Designing a minibinder for a putative bacterial 3-methyladenine DNA glycosylase

A tyrosine on a short loop between two strands is the landmark of this site on a putative bacterial 3-methyladenine DNA glycosylase. A methionine and a histidine follow close behind it, and a helix and several arginines also belong to the site. Every structure and every effect of a substitution described here is inferred from computer prediction, not measured.

Target sequence: MAKPADGFVLGQEFFDRDTVTIARELLGKVLVREIDGTRLWGRLVEVEAYLGPDDLAAHSRGGRRTPRTEVMFGAPGHAYVYFTYGMHWCLNFVTREEGVPQAVLVRALEPGPGVGRCGGPGLVTRALSIDRALNGVRLQPPDLYVIDDGAPRQRVFVTPRIGVQGTGRWEKRHLRFCVDSPYLSRRLKKA

Starting binder, 64 residues: MSKFDKMSPEVRKATFEFFLKAYKKSLKKKGEKFTPETYKEFLDHFENEKDDLLELFLLEKAKQ

Here is the predicted structure of the unmutated complex.
Amino acid sequence: MAKPADGFVLGQEFFDRDTVTIARELLGKVLVREIDGTRLWGRLVEVEAYLGPDDLAAHSRGGRRTPRTEVMFGAPGHAYVYFTYGMHWCLNFVTREEGVPQAVLVRALEPGPGVGRCGGPGLVTRALSIDRALNGVRLQPPDLYVIDDGAPRQRVFVTPRIGVQGTGRWEKRHLRFCVDSPYLSRRLKKA
Amino acid sequence: MSKFDKMSPEVRKATFEFFLKAYKKSLKKKGEKFTPETYKEFLDHFENEKDDLLELFLLEKAKQ
Repeated sequence: MAKPADGFVLGQEFFDRDTVTIARELLGKVLVREIDGTRLWGRLVEVEAYLGPDDLAAHSRGGRRTPRTEVMFGAPGHAYVYFTYGMHWCLNFVTREEGVPQAVLVRALEPGPGVGRCGGPGLVTRALSIDRALNGVRLQPPDLYVIDDGAPRQRVFVTPRIGVQGTGRWEKRHLRFCVDSPYLSRRLKKA
Repeated sequence: MSKFDKMSPEVRKATFEFFLKAYKKSLKKKGEKFTPETYKEFLDHFENEKDDLLELFLLEKAKQ
């Protein structure tokens, strides 16, 4: 994976599908951030699906539509970027058709050459220089996009999401998708 | 044991306080109050992400 541009860009049609299907298929794809002709990139190893409006863990739970969540209700294939707890940015990909507020959170990447640690949602956005300026942008070249470079598919492991306690049966739903990788934000537990 | 839990007491405290201070500033900027409920939300988030927050803290300190 020396040149991310050697793959196919995942267009809006990729993101206009079932959110869980998208989350599974994103694993092994390459997230590219381009800044002034310099490409920073990493391979997706850990994502989470958020299935608003019914999902009590989603920002869009109960159909909650605020200036913050407005992007989630828009067209698929756009970035939803927010600053959480005053600490760090989180990057999400908006999914499903307009009006359905679902998304996939990027939790970890295997970093490309020259990219720092990406083993957590805040580390990802720091390593790829992702902040408020990218909120609502269409996922396409040149700024921020995802490519399929033809890498072999890996086995997908599914677990409950991280940090969603107190959401009833939603806290136990298996909506965290990862590959077995040393780059995960939280290691897979042994049997 | 997590990476955070293996750090010295001083580093663990400094990391925690750095992010608690950031959280309080964020609440003020949004016009929200710091209450036992918002503190619990912070604690839950910190515990769930403590290794990543440690790394972010160390990166910030390395700029000094």

Each trial alters the binder and is compared with the working design, the best one up to that point.

Trial 1. Problem: Is Y23H/S26H, in the binder's first helix, a predicted upgrade? Solution: Yes, an upgrade. The starting binder has no reliable placement on the target, whereas this variant docks. His23 lies against the target's Tyr85 and hydrogen-bonds to its backbone, while His26 rests on Phe83, Tyr85 and Gly86. Histidine's flat, polar ring plausibly suits a loop offering both aromatic surface and backbone partners, but neither substitution can be credited alone. Both enter the working design.

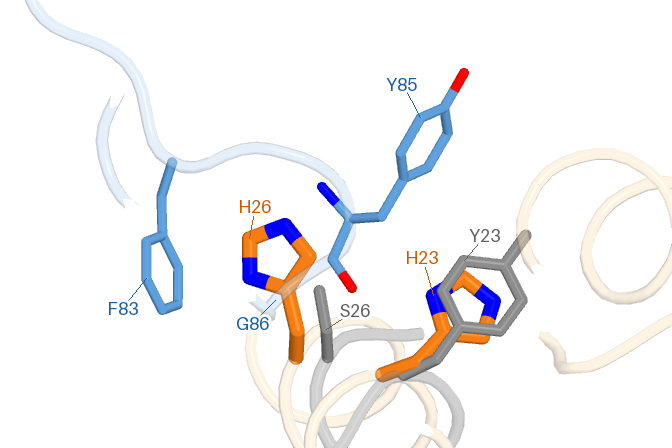
Y23H/S26H beside the target's Phe83, Tyr85 and Gly86, with old side chains gray, new ones orange and target residues blue. The close-ups each come from a single predicted structure, whose polar contacts are dashed; the discussion ignores those that don't recur across predictions.

Trial 2. Problem: Consider H45Y, in the second helix. Does it raise, lower, or preserve predicted binding? Solution: Roughly preserves it. His45 touches the target's Thr84, Tyr85 and Met87 and hydrogen-bonds to His88. Tyrosine, another polar ring, does the same and adds packing against His88, though the binder's Glu60 loses its salt bridge to the target's Arg126. With no net gain, His45 stays.

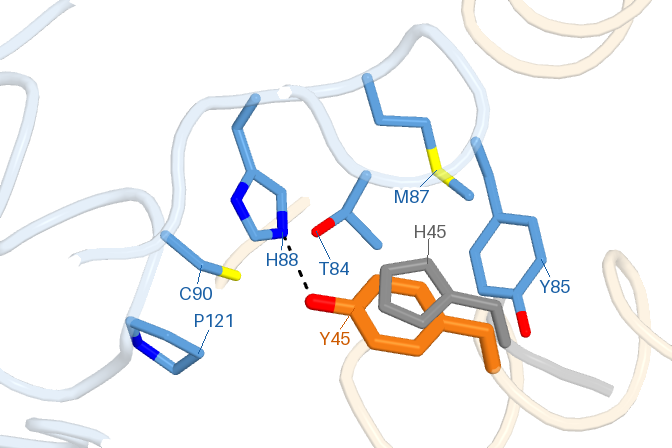
H45Y among the target's Thr84, Tyr85, Met87 and His88.

Trial 3. Problem: Is the modelled interaction likely to be reinforced by E49D/L59M, both in the second helix? Solution: No, likely undermined severely. In the working design, Glu49 forms a salt bridge with the target's Arg107, and Leu59 leans on Arg126. The variant has no dependable docked position. Aspartate may be too short to reach Arg107, but this trial cannot separate the two substitutions.

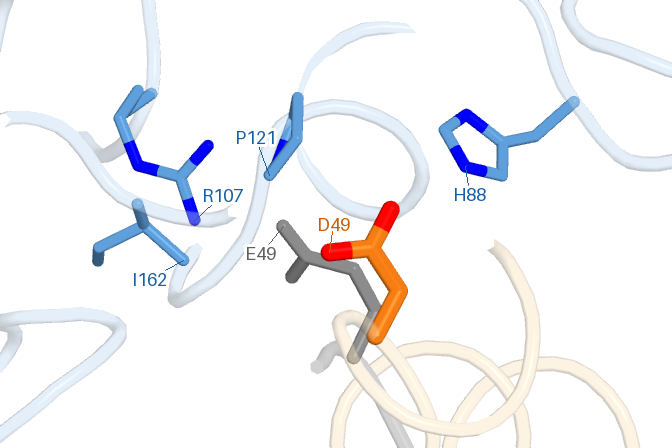
E49D near the target's His88, Arg107, Pro121 and Ile162.

Trial 4. Problem: Is L59M alone expected to be an upgrade? Solution: No, a downgrade. Methionine keeps leucine's contact with the target's Arg126 and also reaches Leu123, so the contacts do not explain the decline. This variant still docks, which suggests that E49D contributes to the larger loss in trial 3.

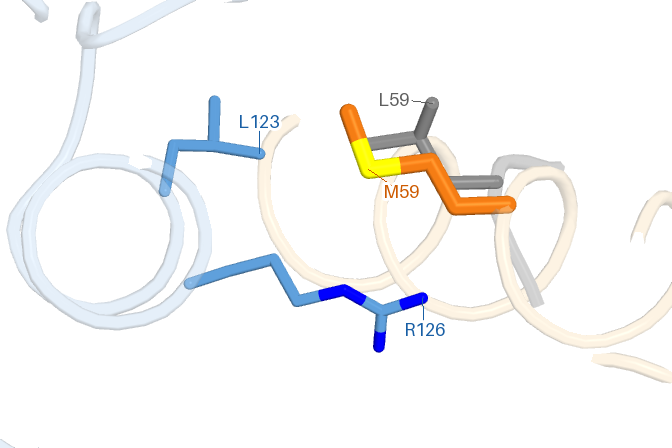
L59M beside the target's Leu123 and Arg126.

Trial 5. Problem: Consider F42I, in the second helix. Does predicted binding rise, fall, or hold? Solution: It rises. Phe42 touches only the target's Met87, while isoleucine meets both Met87 and Tyr85. The binder's His45 and Leu53 lose contact with Met87, but the smaller hydrophobic side chain may let the helix settle better against the tyrosine. F42I joins the working design.

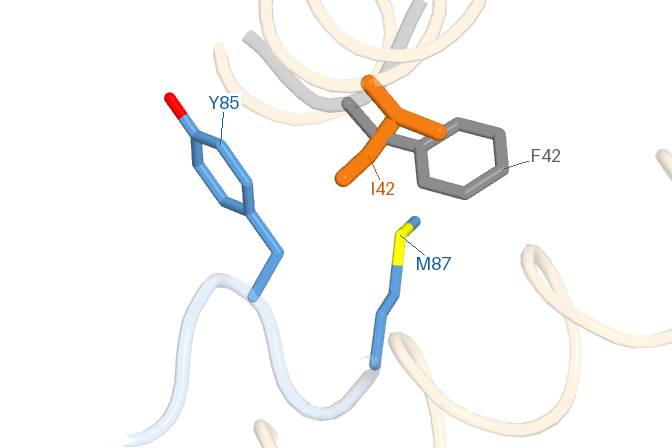
F42I against the target's Tyr85 and Met87.

Trial 6. Problem: Is F19Q, in the first helix, likely to reinforce the modelled interaction? Solution: No, it likely undermines it badly. Phe19 packs against the target's Met87, and with glutamine the binder's placement becomes uncertain. A polar amide is probably a poor replacement for an aromatic ring beside methionine's nonpolar side chain.

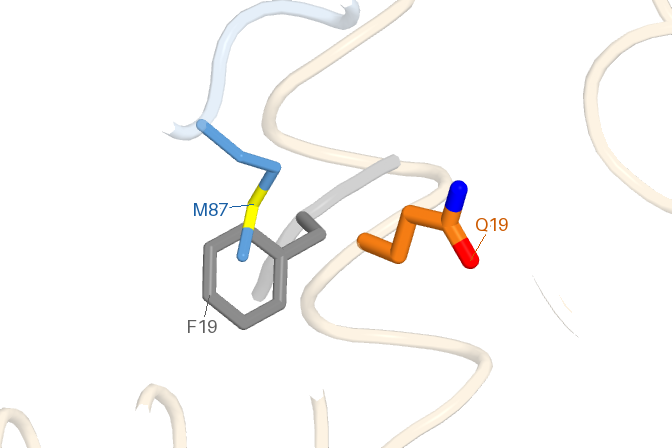
F19Q next to the target's Met87.

Trial 7. Problem: Is L56F, in the second helix, a predicted upgrade? Solution: No, a large downgrade. Leu56 nestles among the target's His88, Gly122, Leu123 and Arg126, the last three on a helix. The phenylalanine variant finds no convincing fit. Its ring is hydrophobic but may be too bulky for this space.

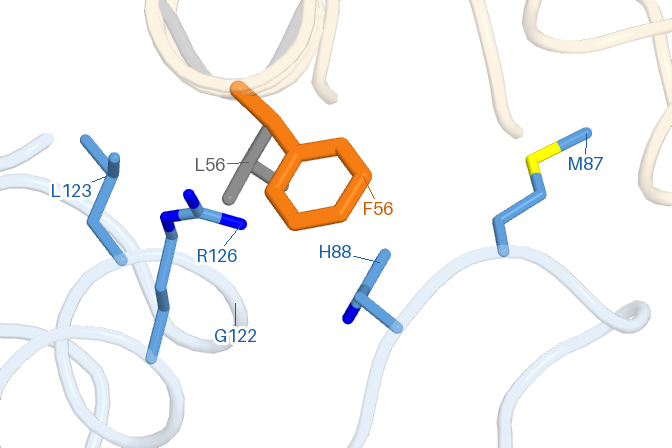
L56F laid onto the earlier design's pose, near the target's His88, Gly122, Leu123 and Arg126.

Trial 8. Problem: Consider L56Q. Does it raise, lower, or preserve expected binding? Solution: Lowers it sharply. Leucine's packing against the target's His88 and neighbouring helix gives way to an unresolved binding position. Glutamine is close to leucine in size, so the likely cost is placing a polar group where nonpolar surface is needed.

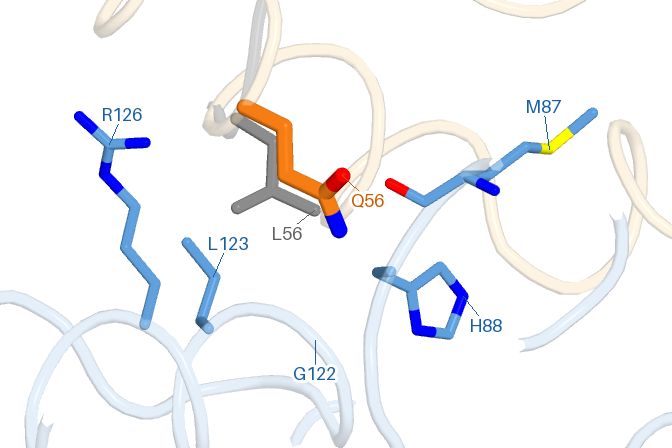
L56Q laid onto the earlier design's pose, near the target's His88, Gly122, Leu123 and Arg126.

Trial 9. Problem: Is the modelled interaction likely to be reinforced by H26I, in the first helix? Solution: No, likely much weakened. His26 now lies over the target's Tyr85 and Gly86, and the isoleucine variant cannot be placed with confidence. A flat ring may fit this loop better than a branched chain does.

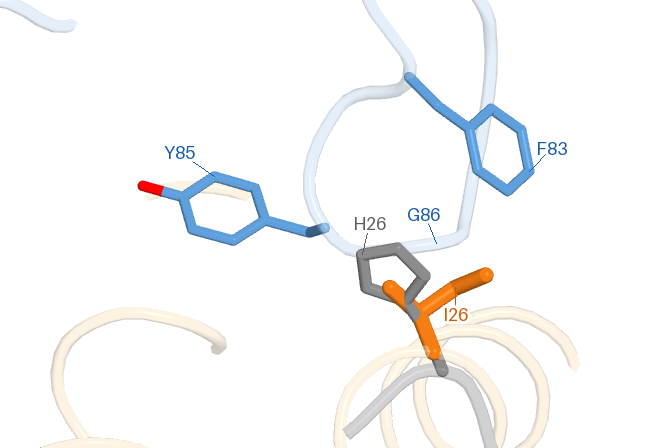
H26I laid onto the earlier design's pose, by the target's Phe83, Tyr85 and Gly86.

Trial 10. Problem: Is L56H expected to be an upgrade? Solution: No, a steep downgrade. Again the binder has no trustworthy position once leucine leaves the target's His88, Gly122, Leu123 and Arg126. Histidine is both rigid and polar, and the three replacements together suggest that this spot selects for leucine's shape as well as its hydrophobicity.

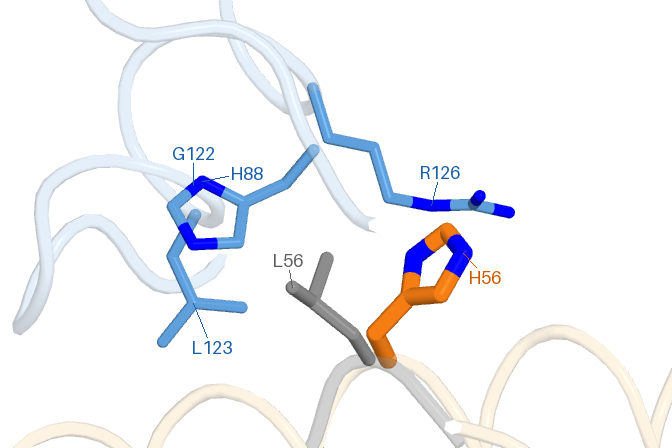
L56H laid onto the earlier design's pose, among the target's His88, Gly122, Leu123 and Arg126.

Trial 11. Problem: Consider H45I. Does predicted binding rise, fall, or hold? Solution: It falls a long way. His45 rests on the target's Tyr85 and hydrogen-bonds to His88, whereas the isoleucine variant does not dock reliably. Since tyrosine is tolerated here, the position seems to need a ring, a hydrogen-bonding group, or both. Isoleucine offers neither.

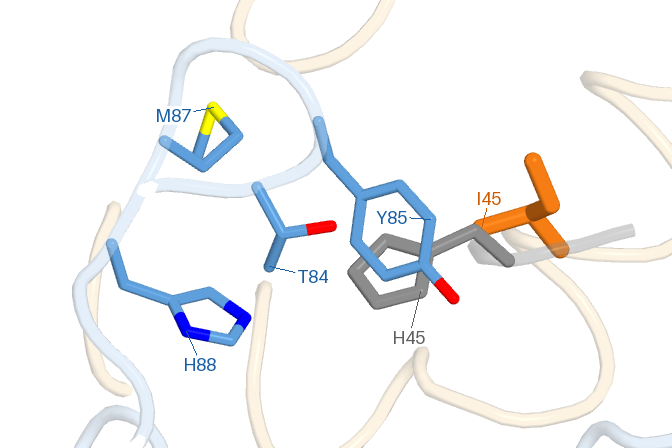
H45I beside the target's Thr84, Tyr85, Met87 and His88.

Trial 12. Problem: Is L59Y likely to reinforce the modelled interaction? Solution: No, it likely undermines it greatly. Tyrosine touches the target's Arg126 just as leucine does, and the binder's Leu53 regains Met87. These contacts leave the loss unexplained, though both methionine and tyrosine fare worse than the more compact leucine.

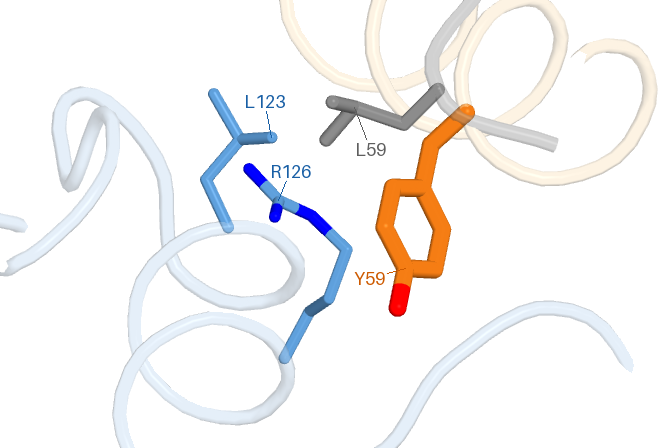
L59Y near the target's Leu123 and Arg126.

Trial 13. Problem: Is F19M/K63V, with one substitution in each helix, a predicted upgrade? Solution: No, a major downgrade. The variant gives up Phe19's ring against the target's Met87 and Lys63's positive charge near Arg126, and its docking is uncertain. Removing a like charge should if anything help, so suspicion falls on F19M, in keeping with trial 6. Neither substitution is tested alone, however.

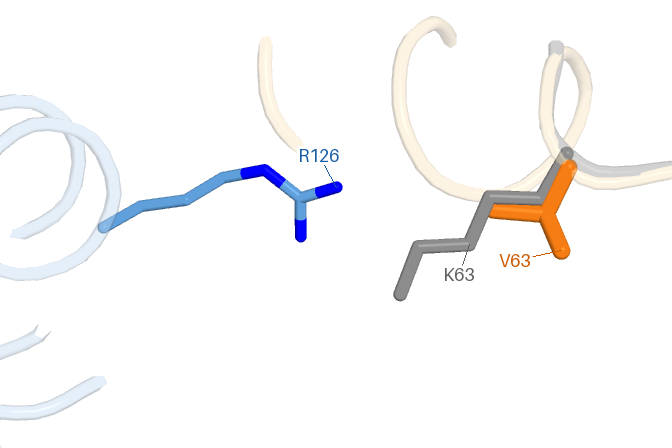
K63V laid onto the earlier design's pose, near the target's Arg126.

Trial 14. Problem: Consider E60S, in the second helix. Does it raise, lower, or preserve expected binding? Solution: Lowers it. Glu60 forms a salt bridge with the target's Arg126, while the short, neutral serine makes no lasting contact. The binder's Leu53 picks up Met87, but that apparently does not make up for the lost charge pair.

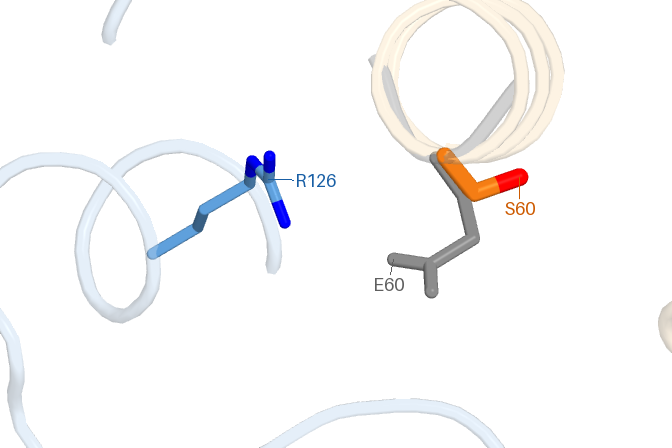
E60S opposite the target's Arg126.

Trial 15. Problem: Is the modelled interaction likely to be reinforced by E49Q? Solution: No, likely undermined heavily. Glutamine keeps glutamate's length but lacks the charge for a salt bridge with the target's Arg107, and no well-defined complex emerges. Charge therefore appears essential here, and trial 3 hints that reach matters too.

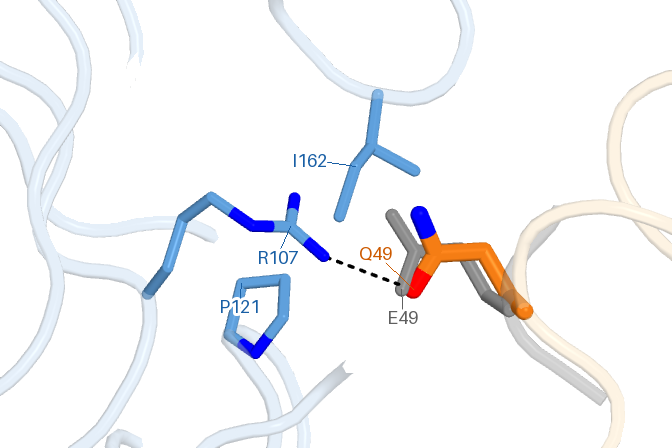
E49Q near the target's Arg107, Pro121 and Ile162.

Trial 16. Problem: Is D52L, in the second helix, expected to be an upgrade? Solution: No, a downgrade. Asp52 touches the target's Gly120 and Leu123, and leucine adds His88, Pro121 and Gly122. Elsewhere, the binder's Phe18 and Leu53 gain Met87 and Phe19 gains Tyr85, but His26, Glu41 and Ile42 all lose Tyr85. Fitting the branched side chain may shift the binder and loosen its hold on that tyrosine.

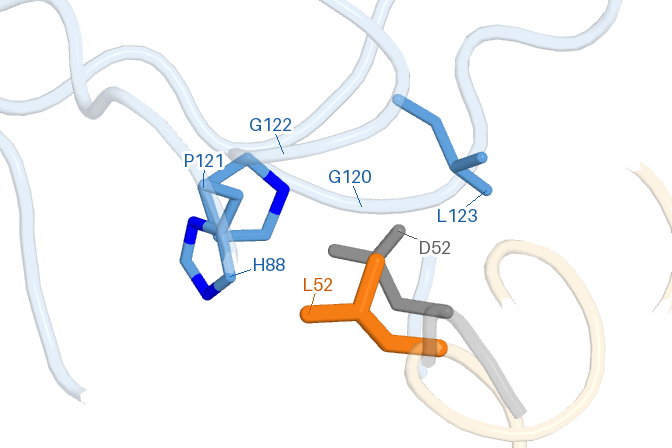
D52L against the target's His88, Gly120, Pro121, Gly122 and Leu123.

Trial 17. Problem: Consider D52M. Does predicted binding rise, fall, or hold? Solution: It rises greatly. Methionine extends aspartate's contacts to the same target residues that leucine reaches, from His88 to the Gly120–Leu123 stretch, and the binder's Leu53 gains Met87. This time the contacts with Tyr85 survive. A flexible, unbranched chain can probably cover this largely nonpolar patch without displacing the binder. D52M joins the working design.

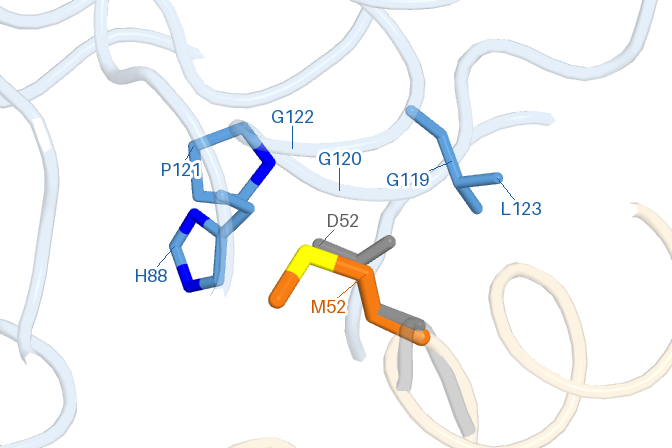
D52M against the target's His88, Gly120, Pro121, Gly122 and Leu123.

The best design overall carries Y23H/S26H/F42I/D52M. It docks confidently and is predicted to bind far better than the starting binder.

Final sequence: MSKFDKMSPEVRKATFEFFLKAHKKHLKKKGEKFTPETYKEILDHFENEKDMLLELFLLEKAKQ

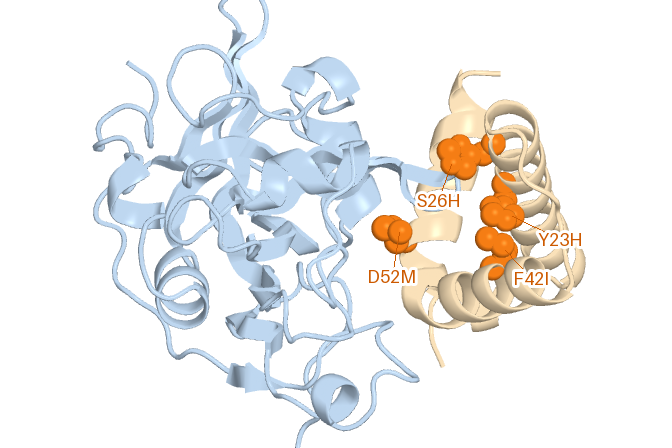
The final complex, with the target pale blue, the binder pale orange and side chains that differ from the start as orange spheres.

The predictions favor a binder that surrounds the target's Tyr85 and Met87 while covering His88 and the adjacent helix. Around the tyrosine and methionine, they favor phenylalanine at binder position 19, histidines at 23 and 26, isoleucine at 42, and a hydrogen-bonding ring at 45. Against the helix, they favor flexible methionine at 52 and leucines at 56 and 59.

The target's arginines call for acidic partners, above all Glu49 for Arg107. Glu60 is also preferred to serine, although its bridge to Arg126 is not among the final contacts. Two positions never varied add to the final interface: Glu55 pairs with the target's Arg117, and Asn48 hydrogen-bonds to Gln165 and Arg186.

The predictions disfavor removing the charge at 49, losing the rings at 19, 26 or 45, putting polar or aromatic side chains at 56, and using longer ones at 59. Extra contacts alone are a poor guide, especially when they come at the expense of the hold on Tyr85.